A tryptophan sits on a beta strand of RsfS, a ribosomal silencing factor from an unclassified member of the Bacillota. Its broad indole ring has leucines and tyrosines for neighbours, with charged side chains nearby. This is the surface offered to a 67-residue helical minibinder.

The target sequence: MVRLVIHLLVNLEKLQAELPSTHHAKLAAAAALEKKADDVVLIDMSSVSIMADYFLVCSVHTEGHARGVREAIEESMETSELKLRRREGSDSSGWVLLDWGDIVVHIFRGSEREYYDLEGLWGDAPAVKVEDTRSGDAV

The starting binder: VSFPRRAERILRRLEEERRSRDEERREPRRSFLLYLAYYIRRAAERRDGASSSEYSRLYRRVERLIR

The predicted pose of the binder on its target:
Amino acid sequence: MVRLVIHLLVNLEKLQAELPSTHHAKLAAAAALEKKADDVVLIDMSSVSIMADYFLVCSVHTEGHARGVREAIEESMETSELKLRRREGSDSSGWVLLDWGDIVVHIFRGSEREYYDLEGLWGDAPAVKVEDTRSGDAV
Amino acid sequence: VSFPRRAERILRRLEEERRSRDEERREPRRSFLLYLAYYIRRAAERRDGASSSEYSRLYRRVERLIR
Repeated sequence: MVRLVIHLLVNLEKLQAELPSTHHAKLAAAAALEKKADDVVLIDMSSVSIMADYFLVCSVHTEGHARGVREAIEESMETSELKLRRREGSDSSGWVLLDWGDIVVHIFRGSEREYYDLEGLWGDAPAVKVEDTRSGDAV
Repeated sequence: VSFPRRAERILRRLEEERRSRDEERREPRRSFLLYLAYYIRRAAERRDGASSSEYSRLYRRVERLIR
């Protein structure tokens, strides 16, 4: 309820009919949230049409967490028949880049996210924080 | 703030870290530098009003960090 994952996914269903890449961005974000990635942000890159349509940026805590998030996203994109164009970094490196063309995923651990500051690099692009409605609920 | 200026800010930080001999220094990973070079080139191809020499200078700075 407080989190907007389901609400955002429902709202993105409305918008998804406009762009195929929005559908893929929603799937990647959902996969990251399912594996409890922190601070999941989608950056709308569509105003720069010769680049990706979306960046997904998220944070993880450990190498195992990075692997879990990466594998879930890769599986979701593979099920959608997207072919990975480029992979950079490893689960132990503190930064993993997964490039499917229309969507690029960045998985950061520790302070690497602030160090590289991709969100600042693309600060003129619209961005949405995506939240898991199942996290933070009180019983 | 324009993309070239934001990219320059990140590059300046990476260049400063490369010159540091502190054990806490963060060496920019080669793959990040290649990614940054890719996006500088793509931004240059899209631009209508930004100077091509500005993008060329940014690209050369990334190349120096890659070496």

The structures are models, and computation, not experiment, decides whether a change helps, hurts or leaves binding alone. Every substitution is in the binder, and each candidate is made from and compared with the parent, the best design so far. The starting binder has no reliable placement on the target.

E24A scores level with the parent. It trades a glutamate in the binder's second helix for a small, helix-friendly alanine, which makes no lasting contact with the target.

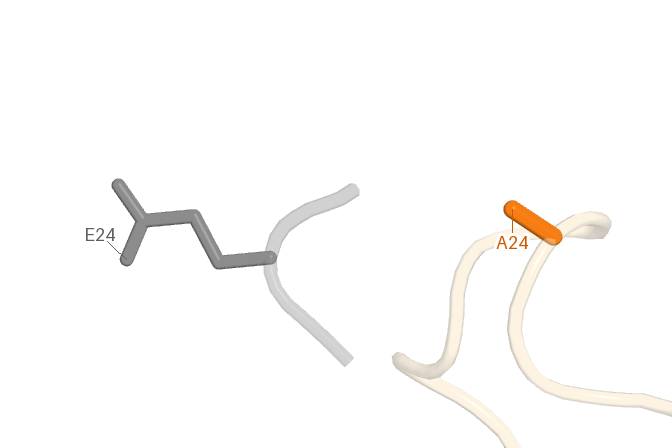
E24A, with the old side chain in gray and the new one in orange; target residues, blue in these close-ups, are too distant to be drawn here. Each close-up shows one of several predicted models, with close polar atoms joined by dashes; only those that persist from model to model count as bonds in the text.

Y35M, further along that helix, also leaves predicted binding about the same. Neither the aromatic tyrosine nor the flexible methionine yields a dependable complex, so there are no contacts to compare.

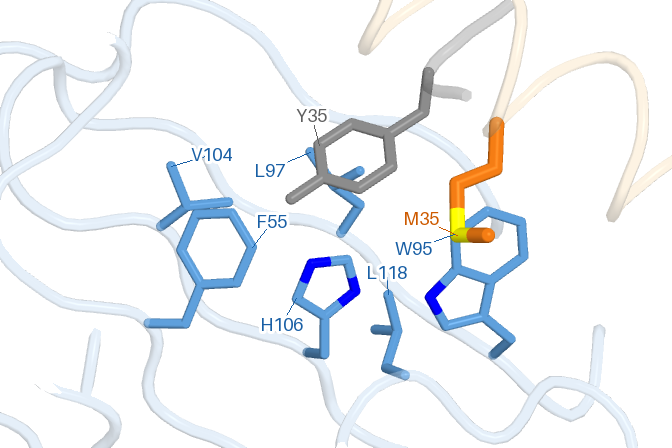
Y35M near the target's Phe55, Trp95, Leu97 and Val104.

R6H+Y35G+R42M makes little difference to the score. Two arginines and an aromatic ring go, across the first two helices, and the binder's position remains uncertain.

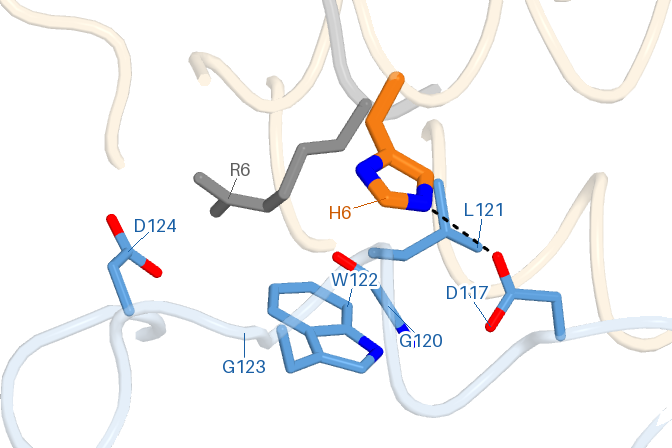
R6H near the target's Gly120, Leu121, Trp122 and Asp124.

F3E+P28E is predicted to weaken binding. It puts a negative charge in each of those helices, in place of a nonpolar side chain. Burying such charges is costly, but without a trustworthy pose that explanation is only a guess.

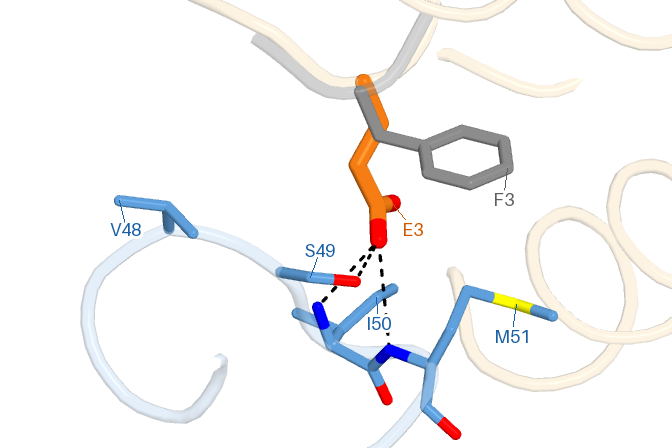
F3E near the target's Val48, Ser49, Ile50 and Met51.

R6Y+I10L+F32V scores below the parent too. The first helix loses a charge and has a hydrophobic side chain reshaped, while the second loses a ring. The complex is still unresolved, and the blame cannot be divided.

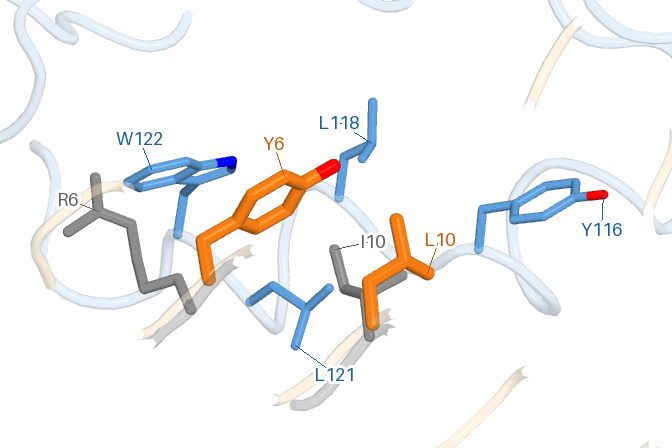
R6Y and I10L near the target's Tyr116, Leu118, Leu121 and Trp122.

R42K is predicted to strengthen binding and becomes the parent. Lysine keeps the positive charge at this spot in the second helix, with a smaller tip than arginine's. The binder now settles into a pose, yet its Lys42 has no consistent partner on the target, so direct contacts do not explain the gain.

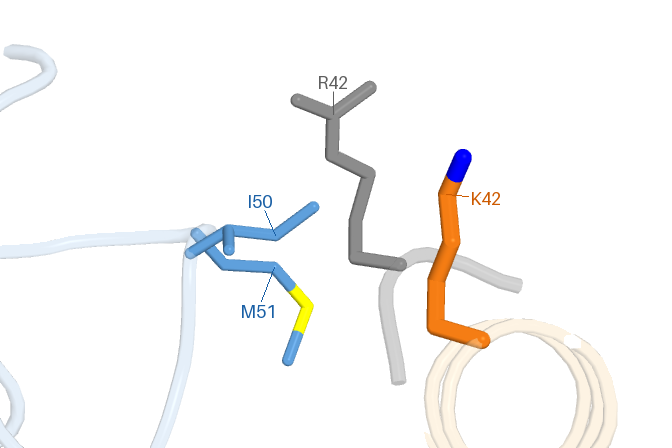
R42K near the target's Ile50 and Met51.

P28I+R29Y+S31Y, all in the second helix, roughly ties with the new parent and is not kept. The binder's Pro28 rested on the target's Tyr115, whereas isoleucine lies against Glu88, Gly89 and Trp95. At binder position 29, tyrosine gives up arginine's hydrogen bonds to the target's Ser93 and the Trp95 backbone, but packs against Trp95 and Tyr116 and hydrogen-bonds to the latter. At 31, serine's contact with the target's Glu88 gives way to a ring that lies on Arg86, Leu97 and Asp99, with a hydrogen bond to Asp99.

The pose shifts as well, and the binder's Arg26 loses its salt bridge to the target's Glu112. Gains and losses seem to cancel.

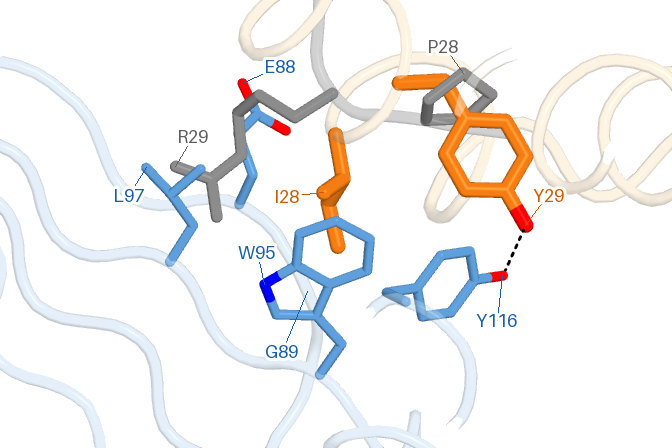
R29Y and P28I with the target's Glu88, Gly89, Trp95, Leu97 and Tyr116.

R13F+L14V+Y39F scores far below the parent. In the first helix, the binder's Arg13 donated a hydrogen bond to the backbone of the target's Tyr115, and Leu14 packed against that tyrosine. In the second, Tyr39 lay on the target's Met51, Leu121 and Trp122. Phenylalanine cannot replace arginine's bond, valine has less reach than leucine, and position 39 loses its hydroxyl. Any of these might explain why the pose is no longer reliable.

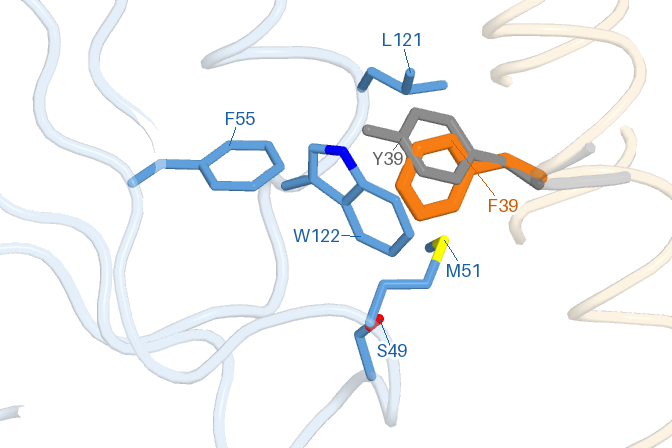
Y39F with the target's Met51, Phe55, Leu121 and Trp122.

With E24A+R25F, predicted binding strengthens, and both substitutions carry forward. Neither original residue, near the start of the second helix, held on to the target. Now the binder's Ala24 grazes the target's Ser93, and Phe25 packs against Ser93, Gly94, Trp95 and Glu112. The pose adjusts, with the binder's Arg21 replacing Arg26 as the salt-bridge partner of Glu112.

A ring suits the flat surfaces of a glycine and a tryptophan, making Phe25 the likelier contributor. E24A alone changed little, though that was on a different parent.

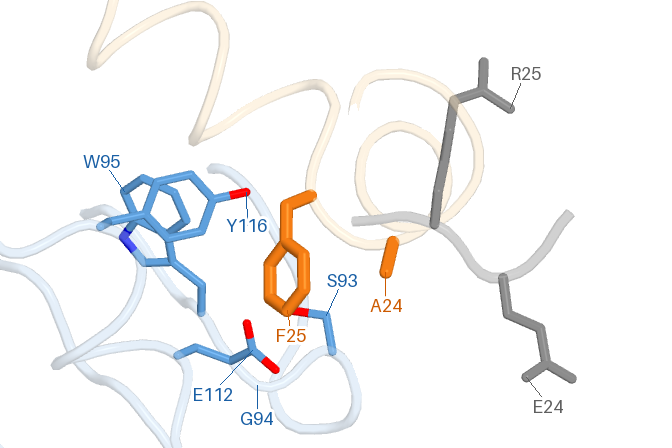
R25F and E24A with the target's Ser93, Gly94, Trp95, Glu112 and Tyr116.

S31V is predicted to weaken binding sharply. In this parent, the binder's Ser31 hydrogen-bonds to the target's Arg86 and Glu88. Valine has no hydroxyl to offer that charged pair and takes up more room, and in this setting the model can no longer place the binder with confidence.

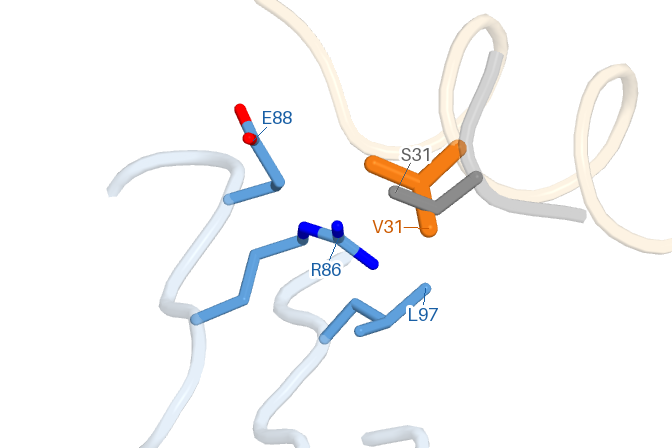
S31V with the target's Arg86, Glu88 and Leu97.

L14M scores below the parent. Both leucine and methionine reach from the first helix to the target's Tyr116, so the contacts offer no clear reason. Perhaps the branched, less flexible leucine fits the ring better.

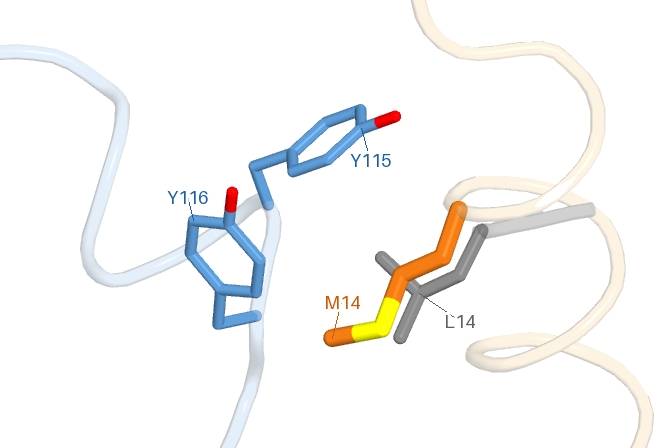
L14M with the target's Tyr115 and Tyr116.

R6Y, this time alone, brings a steep drop in predicted binding. The binder's Arg6 hydrogen-bonded to the backbone of the target's Gly120 and Leu121 and formed a salt bridge with Asp124. Backbone carbonyls beside a carboxylate are a natural home for arginine's positive, multi-pronged tip. Tyrosine cannot reproduce that arrangement, which probably explains why the pose dissolves.

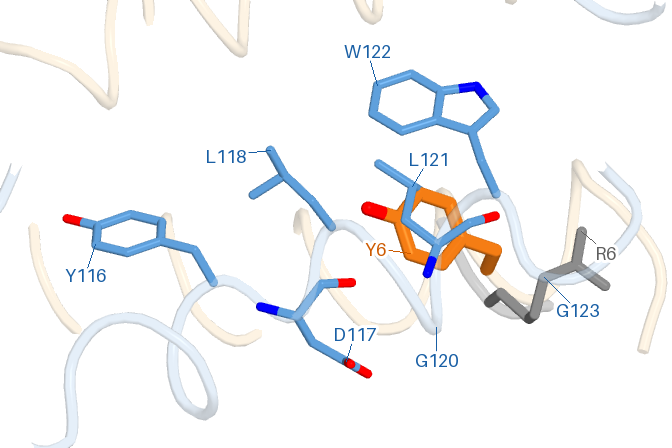
R6Y with the target's Tyr116, Gly120, Leu121 and Trp122.

R13H+E17I+R29S also falls far below the parent. The binder's Arg13 and the loop residue Glu17 both packed against the target's Tyr115, with Arg13 also bonding to its backbone, while Arg29 only brushed Trp95 and Tyr116. No dependable pose survives. The shorter histidine may miss that backbone, but the three effects cannot be separated.

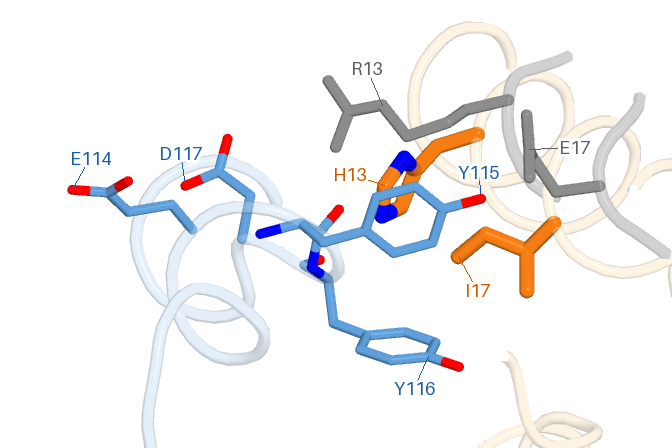
R13H and E17I with the target's Glu114, Tyr115, Tyr116 and Asp117.

R21F+F32W is expected to bind much more weakly. From the loop, the binder's Arg21 paired with the target's Glu112 and leaned on Tyr115. From the second helix, Phe32 nestled among the target's Trp95, Leu118, Leu121 and Trp122. The first substitution removes the charge a salt bridge needs, and the second may overfill a hydrophobic pocket. Together they leave the placement uncertain.

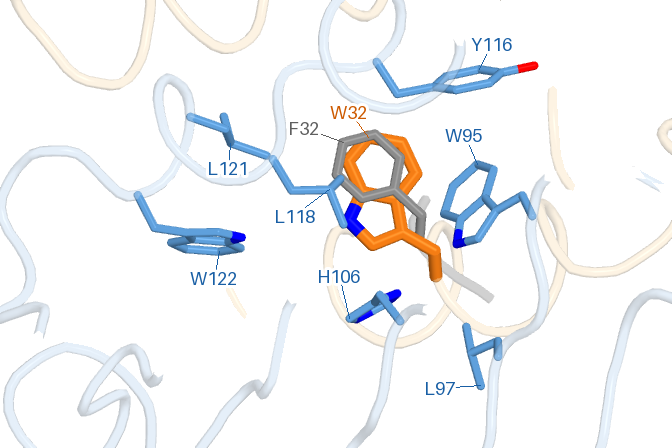
F32W with the target's Trp95, Leu97, Leu118, Leu121 and Trp122.

For E17K+P28L+L36I, the score is far below the parent's. The binder's Glu17 lay against the target's Tyr115, Pro28 against Glu88, Gly89, Trp95 and Leu97, and Leu36 against Leu121. The candidate reverses a charge, enlarges a closely surrounded side chain and moves a branch point nearer the helix backbone. It has no convincing pose. Crowding at 28 is possible but unproven, since isoleucine was tolerated there in another combination.

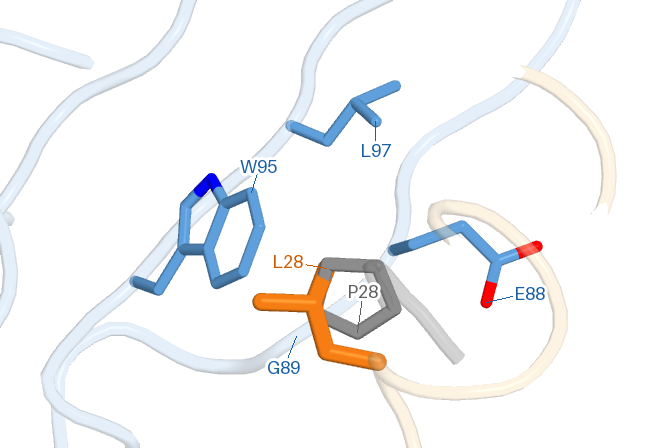
P28L with the target's Glu88, Gly89, Trp95 and Leu97.

I10L+P28A+S31V is predicted to strengthen binding greatly and becomes the parent. Isoleucine at binder position 10 touched the target's Leu121, and leucine meets Tyr116 instead. Ala28 keeps proline's contacts with the target's Glu88 and Trp95. Val31 exchanges serine's hydrogen bonds for packing against Arg86, Glu88 and Leu97. Elsewhere, the binder's Ala24 gains a backbone-to-backbone hydrogen bond with the target's Gly89, and its Arg19 forms a salt bridge with Glu112, although its Leu36 leaves Leu121.

The same valine was very costly alone, so its effect depends on its company. Replacing proline about one helical turn away may let the helix settle in a way that accommodates it, but Leu10 could matter too.

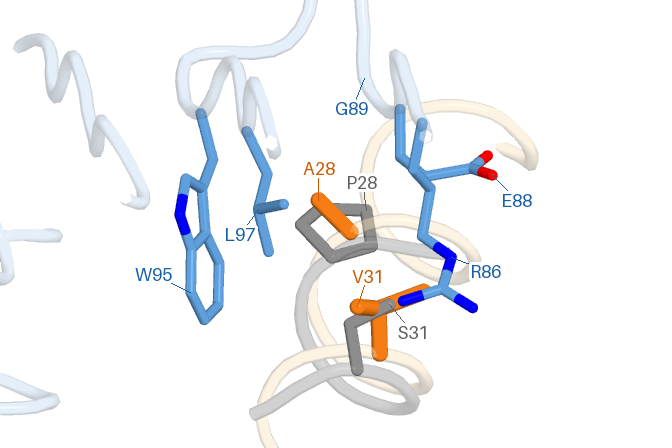
P28A and S31V with the target's Arg86, Glu88, Gly89, Trp95 and Leu97.

That candidate is the best overall. It carries I10L+E24A+R25F+P28A+S31V+R42K, scores far above the start and has a confidently modelled interface.

Its sequence: VSFPRRAERLLRRLEEERRSRDEAFREARRVFLLYLAYYIRKAAERRDGASSSEYSRLYRRVERLIR

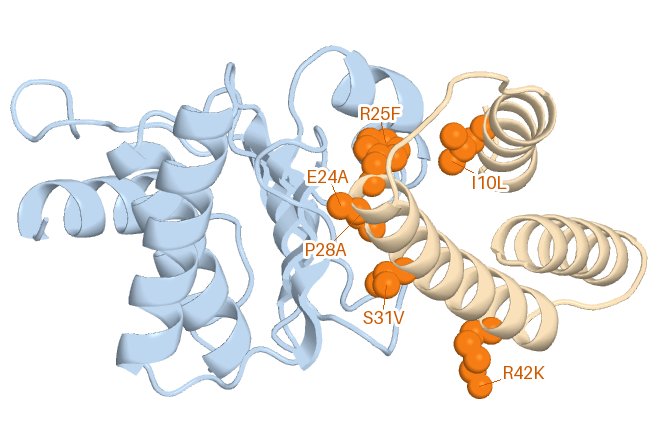
The final complex, with the target in pale blue, the binder in pale orange and the side chains that differ from the start as orange spheres.

On this target, the predictions favor a hydrophobic centre with polar anchors around it. The binder's Phe25 and Phe32 both pack on the target's Trp95 and Tyr116, and Phe32 extends to Leu118, Leu121 and Trp122. Leucines at binder positions 10 and 14 add to the cover on Tyr116. The binder's Tyr35, Tyr38 and Tyr39 spread over the patch formed by the target's Val48, Ile50 and Met51, with Tyr35 also hydrogen-bonding to Asp99. Beside the target's Glu88, the preferred design pairs a small alanine at 28 with valine at 31, a combination scored only alongside Leu10.

At the rim, the models favor arginines: binder position 6 for the target's Asp124 and nearby backbone, 13 for the Tyr115 backbone, and 19 and 21 for Glu112. They argue against tyrosine at 6, methionine at 14 and valine at 31 introduced on its own. More tentatively, since these changes came in groups, avoid replacing the arginines at 13 and 21 or changing the size of the ring at 32.